# Shaping a nanobody against an anti-anti-sigma factor

The target was an anti-anti-sigma factor family protein from Aeromonadales.

Target sequence: MKLTRPLTREQLPAWWAERDTLFAETTADLSGVERIDSVGLALLVQWSQALAARDQRLALGSPPDSFYPLADLYGVSSLFELANTDSRSQHGSE

Starting nanobody (VHH): QLQLQESGPGLVKPSETLSLTCTVSGGSVISKGAVLGWIRQPPGKGLEWIGHIDYSGDAGYEPSLENRVTISVDTSKNQFSLKLSSVTAADTAVYYCARAESKERSAHRGQGTLVTVSS

Predicted structure:
Amino acid sequence: MKLTRPLTREQLPAWWAERDTLFAETTADLSGVERIDSVGLALLVQWSQALAARDQRLALGSPPDSFYPLADLYGVSSLFELANTDSRSQHGSE
Amino acid sequence: QLQLQESGPGLVKPSETLSLTCTVSGGSVISKGAVLGWIRQPPGKGLEWIGHIDYSGDAGYEPSLENRVTISVDTSKNQFSLKLSSVTAADTAVYYCARAESKERSAHRGQGTLVTVSS
Repeated sequence: MKLTRPLTREQLPAWWAERDTLFAETTADLSGVERIDSVGLALLVQWSQALAARDQRLALGSPPDSFYPLADLYGVSSLFELANTDSRSQHGSE
Repeated sequence: QLQLQESGPGLVKPSETLSLTCTVSGGSVISKGAVLGWIRQPPGKGLEWIGHIDYSGDAGYEPSLENRVTISVDTSKNQFSLKLSSVTAADTAVYYCARAESKERSAHRGQGTLVTVSS
């Protein structure tokens, strides 16, 4: 499912109004999402938890750069399937 | 290598300000792409996000706390801090500081420090 609104506190009411449809999907295409804040991340966590109750995982495609440090900071990165992530390449020597 | 250590009073009286400092060692407290934050765990409950501040100075706070919380950075001491004003017993928790950086996909969290709000 392609998301086209910012995942932000300001957009949360619009996202929350559609949550039943949204939380039925197992994939989120974030290529159209320009910005995510901690409120938007909390929505993604709730979405992941709803899928986990059905033994499913949320896959995120093309997250914005702002996603990674927030998800890592709050320790929720493992709740998601992240495409094209290779921990050896990302954590490899520089 | 990079390590975080919380410090501050373990006991705070109701209505006063909770003040904690996180000291960063083994690296700079702030660098391009870094985010600094505070998380807490009340007794018998899950983790609660408090807020964060990034390398450009942009801050985001948990909405239920944003009227009472400030996160700040002191680069000269390689530290960042939390101030939470007007505390009540509901603010009793183990408080953790954290630092993440997107380029390295690295994240570090302190050991946690218990703060009890009690008269």

The site was largely helical. In the starting binder, framework residue W49 lay against target S38, L41, A42, V45, Y74 and V76, while H52 in CDR2 hydrogen-bonded to target Y74. The binder's CDR3 reached target Y68, P69, D72 and L73. Numbering runs sequentially along each chain and follows no antibody scheme.

All structures and binding effects here came from computation, not from experiment. Each mutant was made by editing the best design so far.

## 1. G to D at position 60

Predicted binding improved after G to D at position 60. This CDR2 glycine had made no lasting contact, whereas aspartate hydrogen-bonded to the side chain and backbone of target S38. Those bonds presumably outweighed the like charge of target D37 nearby. Binder V35 also gained contact with target L73, and the edit was kept.

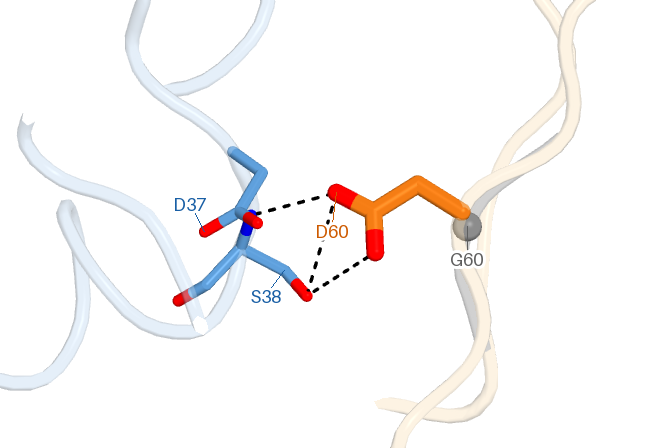
G to D at position 60 beside target D37 and S38, with the old side chain gray, the new one orange and target residues blue. Dashes in these pictures mark polar contacts in a single prediction; some don't hold up in repeat predictions, and the text doesn't count them.

## 2. A to Y at position 98 and R to Y at position 105

Together, A to Y at position 98 and R to Y at position 105 were predicted to weaken binding greatly. In CDR3, A98 had touched target L73, and R105 had rested on target Y68 while forming a salt bridge with D72. The mutant could not be placed reliably and was dropped, without showing which edit was responsible.

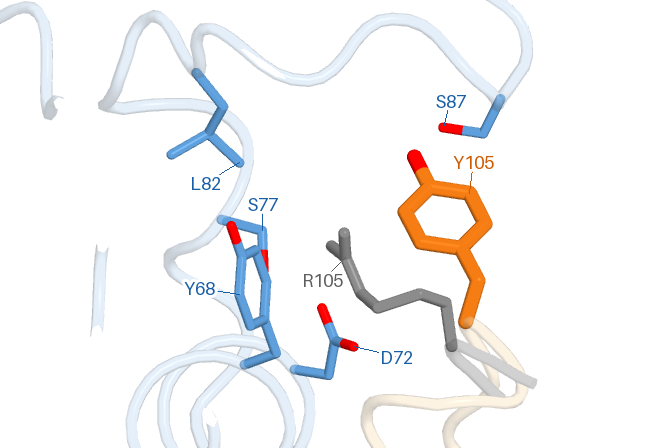
R to Y at position 105, overlaid on the earlier pose, with target Y68, D72 and S77.

## 3. R to Y at position 105

Swapping R to Y at position 105 alone was expected to leave a much weaker binder. No dependable pose emerged, so this edit did harm even without its former partner. Tyrosine could in principle lie against target Y68, but it has no positive charge for D72, which suggested that the salt bridge mattered. Arginine stayed.

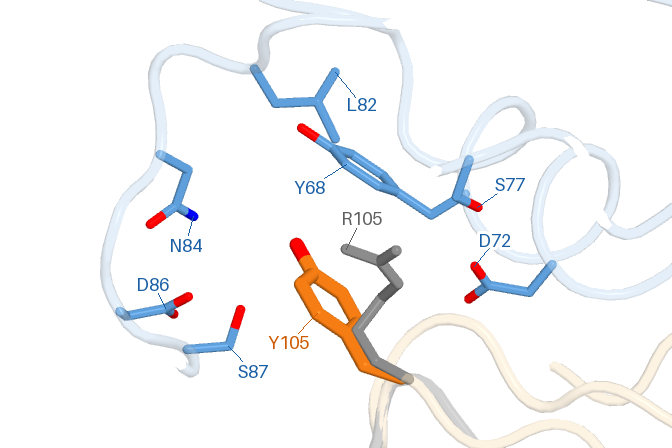
R to Y at position 105, superimposed on the earlier pose, near target Y68, D72, S77 and L82.

## 4. D to I at position 60

Modelled binding deteriorated sharply after D to I at position 60. Aspartate had hydrogen-bonded to target S38, which a hydrocarbon side chain cannot do. A poor match to this polar patch was the likely cause, although the mutant's placement was too uncertain to show new contacts. Aspartate was retained.

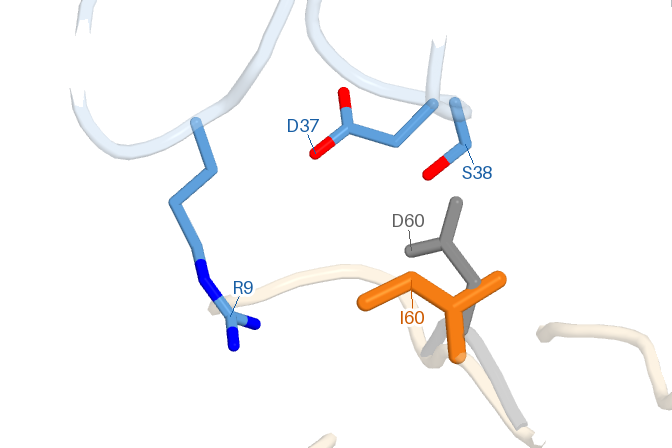
D to I at position 60, overlaid on the earlier pose, with target R9, D37 and S38.

## 5. R to I at position 99

In the screen, R to I at position 99 was predicted to weaken binding severely, and it was discarded. This CDR3 arginine had only grazed target L73, so its contacts did not explain why the mutant lacked a reliable pose. It may have helped to shape the loop.

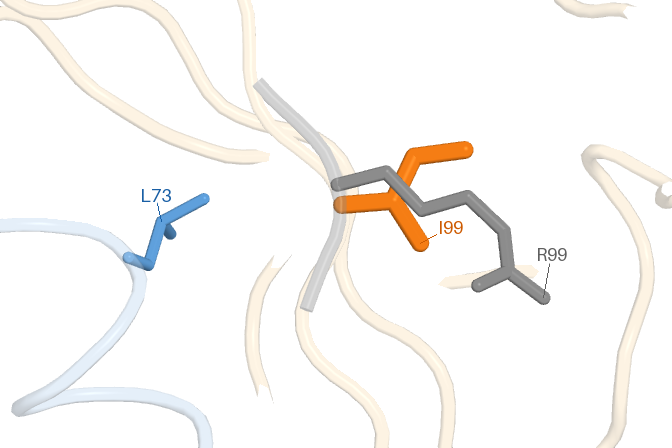
R to I at position 99, with target L73.

## 6. S to M at position 102

Changing S to M at position 102 gave a far weaker predicted binder. The small CDR3 serine had sat against target P69. Methionine may have been too long for that space, but there was no trustworthy structure in which to check. Serine remained.

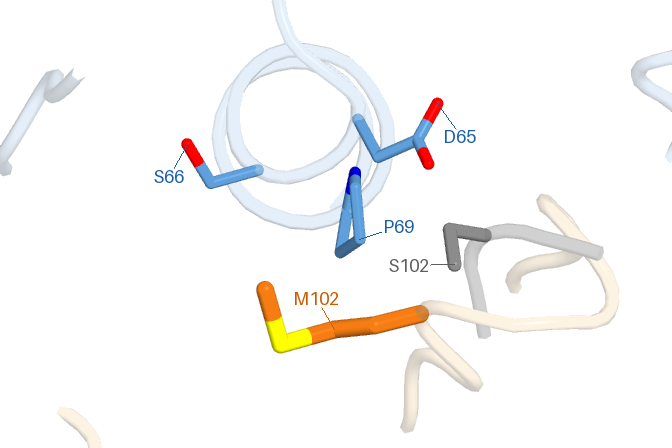
S to M at position 102, near target D65, S66 and P69.

## 7. H to W at position 52

Computed binding fell steeply after H to W at position 52. Histidine had touched target L70 and L73 while hydrogen-bonding to Y74. Tryptophan is larger and holds its ring nitrogen elsewhere, so it probably could not reproduce that fit. The mutant found no convincing pose and was set aside.

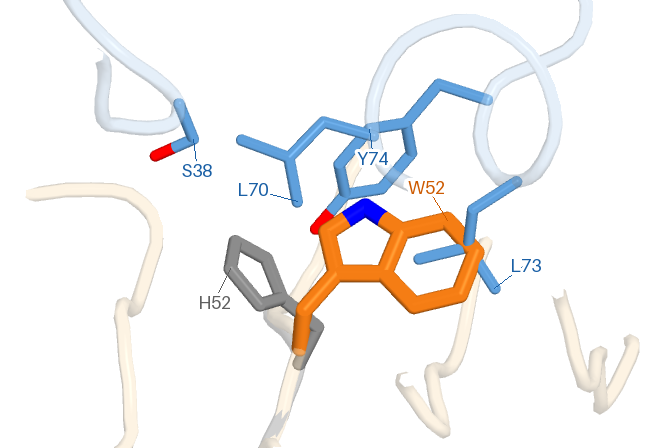
H to W at position 52, laid over the earlier pose, with target L70, L73 and Y74.

## 8. A to Y at position 100

The edit A to Y at position 100 was predicted to weaken binding greatly. This CDR3 alanine had nestled against target P69, D72 and L73. Where a methyl group already reaches the target, a ring may well have no room. The new contacts could not be established, and alanine stayed.

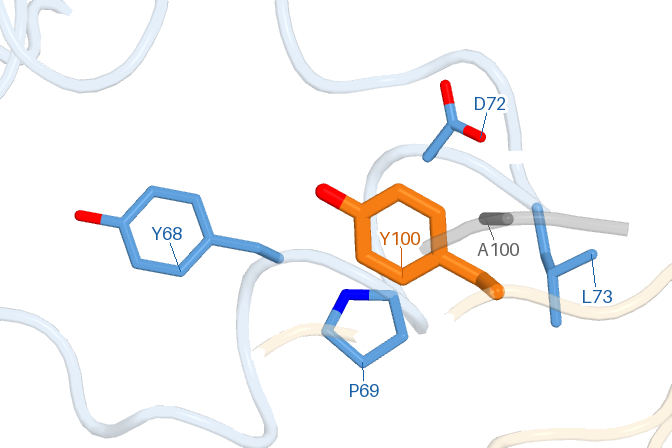
A to Y at position 100, among target Y68, P69, D72 and L73.

## 9. H to N at position 52

Swapping H to N at position 52 was expected to make the binder much weaker. Asparagine can form hydrogen bonds, but lacks the ring that had met target L70 and L73, and it may have fallen short of Y74. With no reliable pose this remained an inference, but polarity alone seemed insufficient. Histidine was kept.

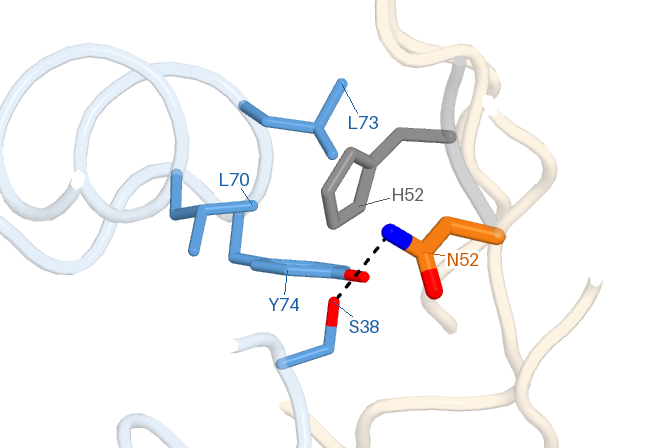
H to N at position 52, with target S38, L70, L73 and Y74.

## 10. K to D at position 32 and S to G at position 106

Predicted binding improved after K to D at position 32 and S to G at position 106. Position 32, in CDR1, made no persistent contact before or after. In CDR3, S106 had made none either, but G106 formed a backbone hydrogen bond to target D72, perhaps because glycine allows more backbone shapes.

Elsewhere, binder Y61 gained a backbone hydrogen bond to target R9, and binder S102 lost contact with target P69. Neither edit was tried alone, so neither could take the credit. Both were carried forward.

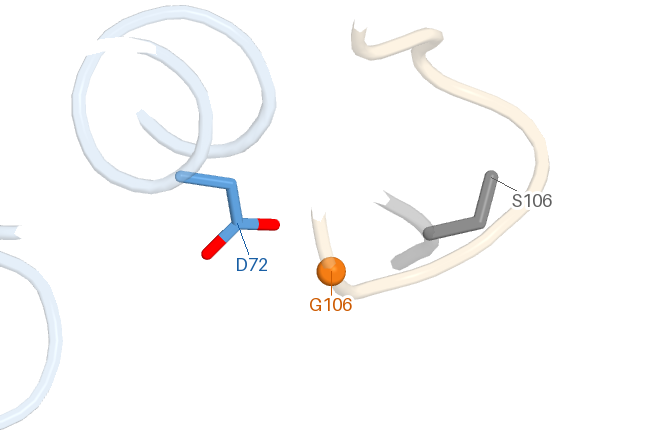
S to G at position 106, with target D72.

## 11. H to G at position 52

In the screen, H to G at position 52 was predicted to weaken binding drastically. In the best design so far, histidine lay against target L70, L73 and Y74, and bonded to Y74 through both backbone and side chain. Removing the ring presumably left a gap. The mutant had no dependable placement and was dropped.

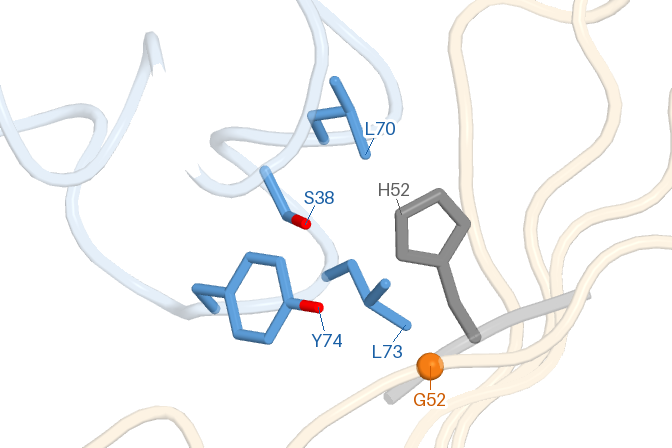
H to G at position 52, near target L70, L73 and Y74.

## 12. E to F at position 101

Swapping E to F at position 101 left a binder predicted to be about equally good. Both side chains merely brushed target P69, which may be why this CDR3 position tolerated such different chemistry. Binder V35 lost its contact with target L73. The edit was not adopted.

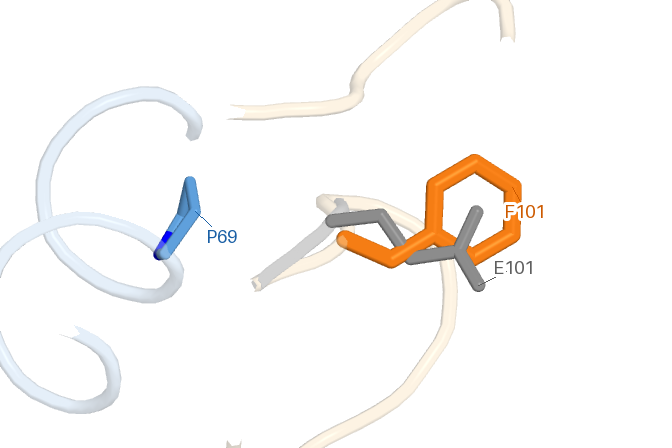
E to F at position 101, with target P69.

## 13. I to L at position 30 and D to I at position 60

Modelled binding deteriorated greatly after I to L at position 30 and D to I at position 60. Neither residue at position 30, in CDR1, engaged the target steadily. Binder D60 by now formed a salt bridge with target R9 besides its bonds to S38, whereas I60 simply rested against target D37. Binder H52 also lost its backbone bond to target Y74.

Isoleucine at 60 had already fared badly alone, making it the likelier cause. Neither edit was kept.

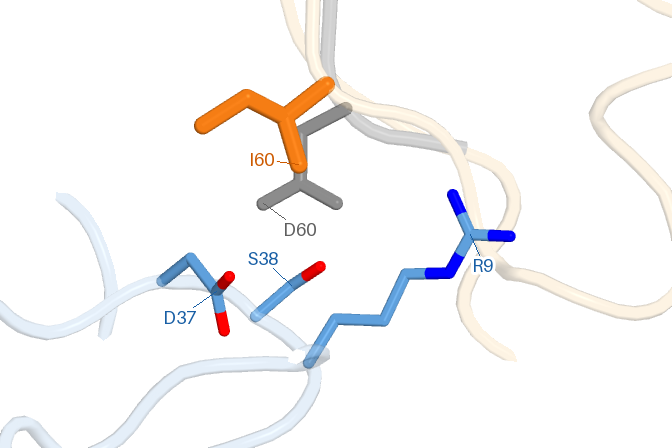
D to I at position 60, beside target R9, D37 and S38.

## 14. D to Y at position 60

The edit D to Y at position 60 was predicted to weaken binding. Tyrosine made no lasting contact to replace aspartate's bonds with target R9 and S38, and binder Y61 lost its backbone bond to target R9. A hydroxyl on a large ring was apparently no substitute for a short, charged side chain. Aspartate stayed.

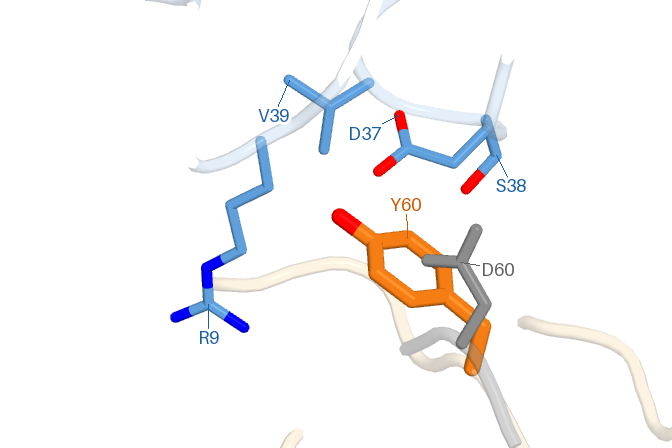
D to Y at position 60, with target R9, D37, S38 and V39.

## 15. Y to D at position 61 and A to F at position 100

Combining Y to D at position 61 with A to F at position 100 gave a far weaker predicted binder, with no reliable pose. Binder Y61, in CDR2, had bonded through its backbone to target R9, and binder A100 had touched target P69 and L73. Crowding at 100 would agree with the earlier tyrosine result there, but the effects could not be separated. Both edits were discarded.

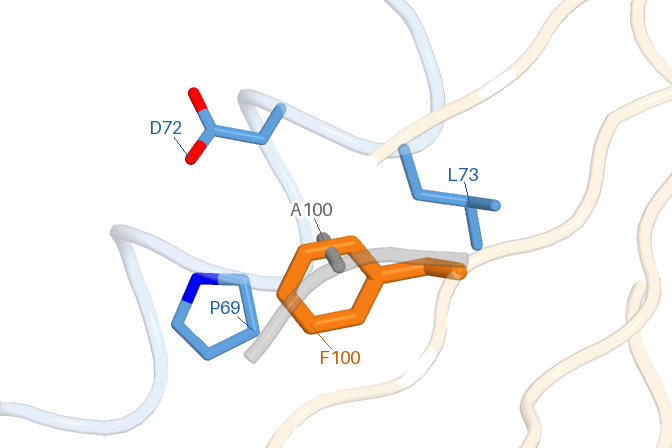
A to F at position 100, near target P69, D72 and L73.

## 16. R to M at position 105

Computed binding dropped sharply after R to M at position 105. Arginine had lain on target Y68, paired with D72 and hydrogen-bonded to S77. Methionine offers a long, flexible chain without the charged tip, so the result again pointed to arginine's polar contacts. The mutant's placement was uncertain, and arginine remained.

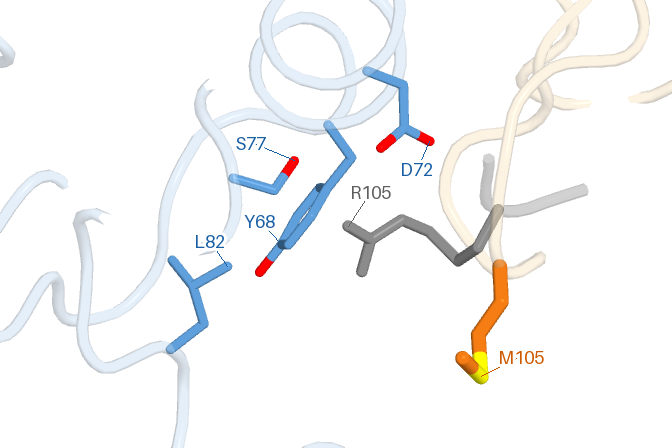
R to M at position 105, with target Y68, D72, S77 and L82.

## 17. H to M at position 52 and R to L at position 105

Together, H to M at position 52 and R to L at position 105 were predicted to weaken binding severely. Hydrophobic side chains replaced those that had bonded to target Y74, D72 and S77, and probably could not make up for them. No credible pose emerged, the share of each edit was unknown, and neither went forward.

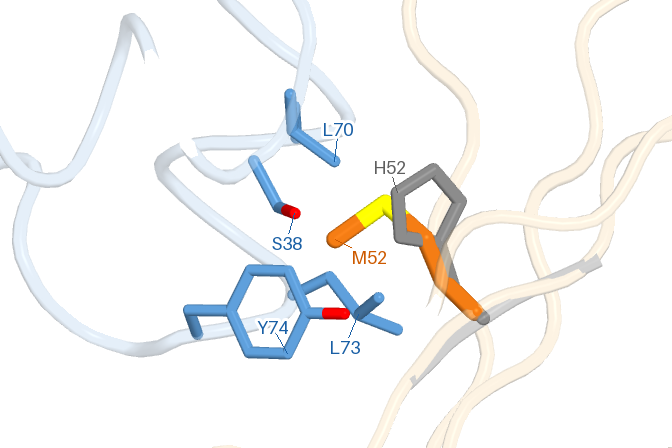
H to M at position 52, overlaid on the earlier pose, with target L70, L73 and Y74.

## 18. V to Y at position 35

Swapping V to Y at position 35 was expected to leave a stronger binder. This CDR1 valine had touched target P69 and L73, while tyrosine met P69 and L70. Aromatic rings often sit well against proline, and the broader side chain may have covered this nonpolar surface more fully. The edit was carried forward.

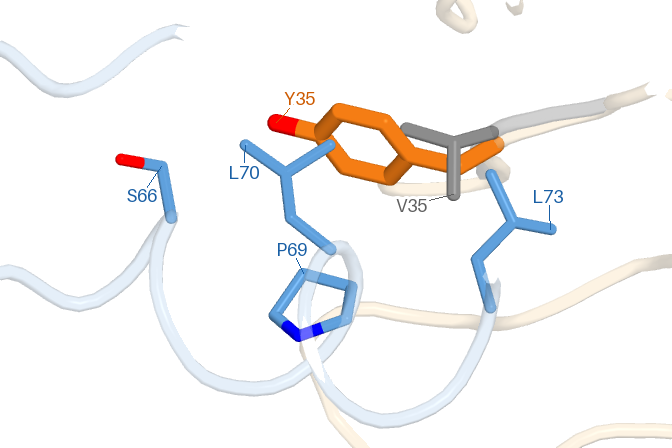
V to Y at position 35, with target S66, P69, L70 and L73.

## 19. G to E at position 106

Predicted binding deteriorated after G to E at position 106. The backbone hydrogen bond to target D72 disappeared, and glutamate made no steady contact of its own. It may have restricted the backbone or been repelled by that aspartate. Binder G51 gained a backbone bond to target Y74 and binder S102 touched target P69 again, but these did not compensate. Glycine stayed.

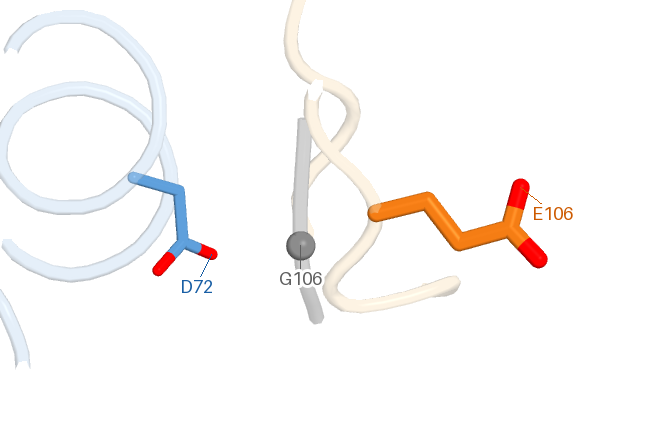
G to E at position 106, with target D72.

## The final design and what the target wanted

The best design overall came from mutant 18. It carried K to D at position 32, V to Y at position 35, G to D at position 60 and S to G at position 106. It was predicted to bind far better than the start, and its interface was modelled with confidence.

Final sequence: QLQLQESGPGLVKPSETLSLTCTVSGGSVISDGAYLGWIRQPPGKGLEWIGHIDYSGDADYEPSLENRVTISVDTSKNQFSLKLSSVTAADTAVYYCARAESKERGAHRGQGTLVTVSS

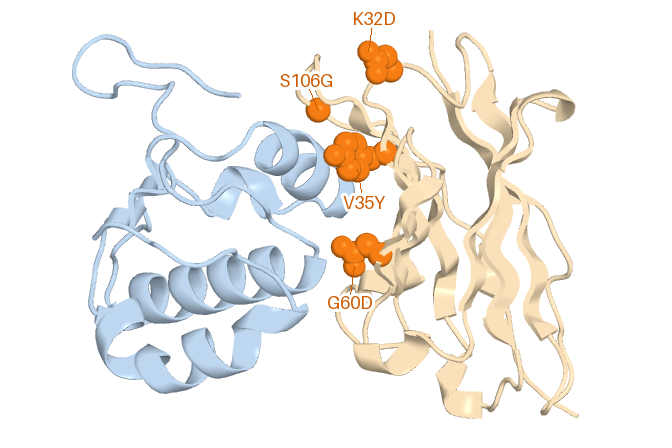
The whole final complex, with the target pale blue, the binder pale orange and side chains that differ from the start as orange spheres.

The predictions favored a nonpolar contact surface secured by well-placed polar groups. Binder W49 covered the target patch around L41, V45 and V76, and binder I39 met target Y74, although neither was varied. At binder position 35, tyrosine was preferred to valine against target P69 and L70.

The polar contacts were demanding. The predictions favored histidine at binder position 52, where it combined packing with hydrogen bonding to target Y74. They also favored aspartate at 60 for target S38 and R9, and arginine at 105 for target Y68, D72 and S77. Glycine at 106, with its backbone bonded to target D72, did better than glutamate.

On this computed evidence, the edits to avoid were those that replaced binder H52, removed the charge at 60 or 105, or put bulky side chains at 100 or 102, where small CDR3 residues lay close to the target. Light contact was no guarantee of freedom either: binder position 101 tolerated phenylalanine, but position 99 strongly favored its arginine over isoleucine.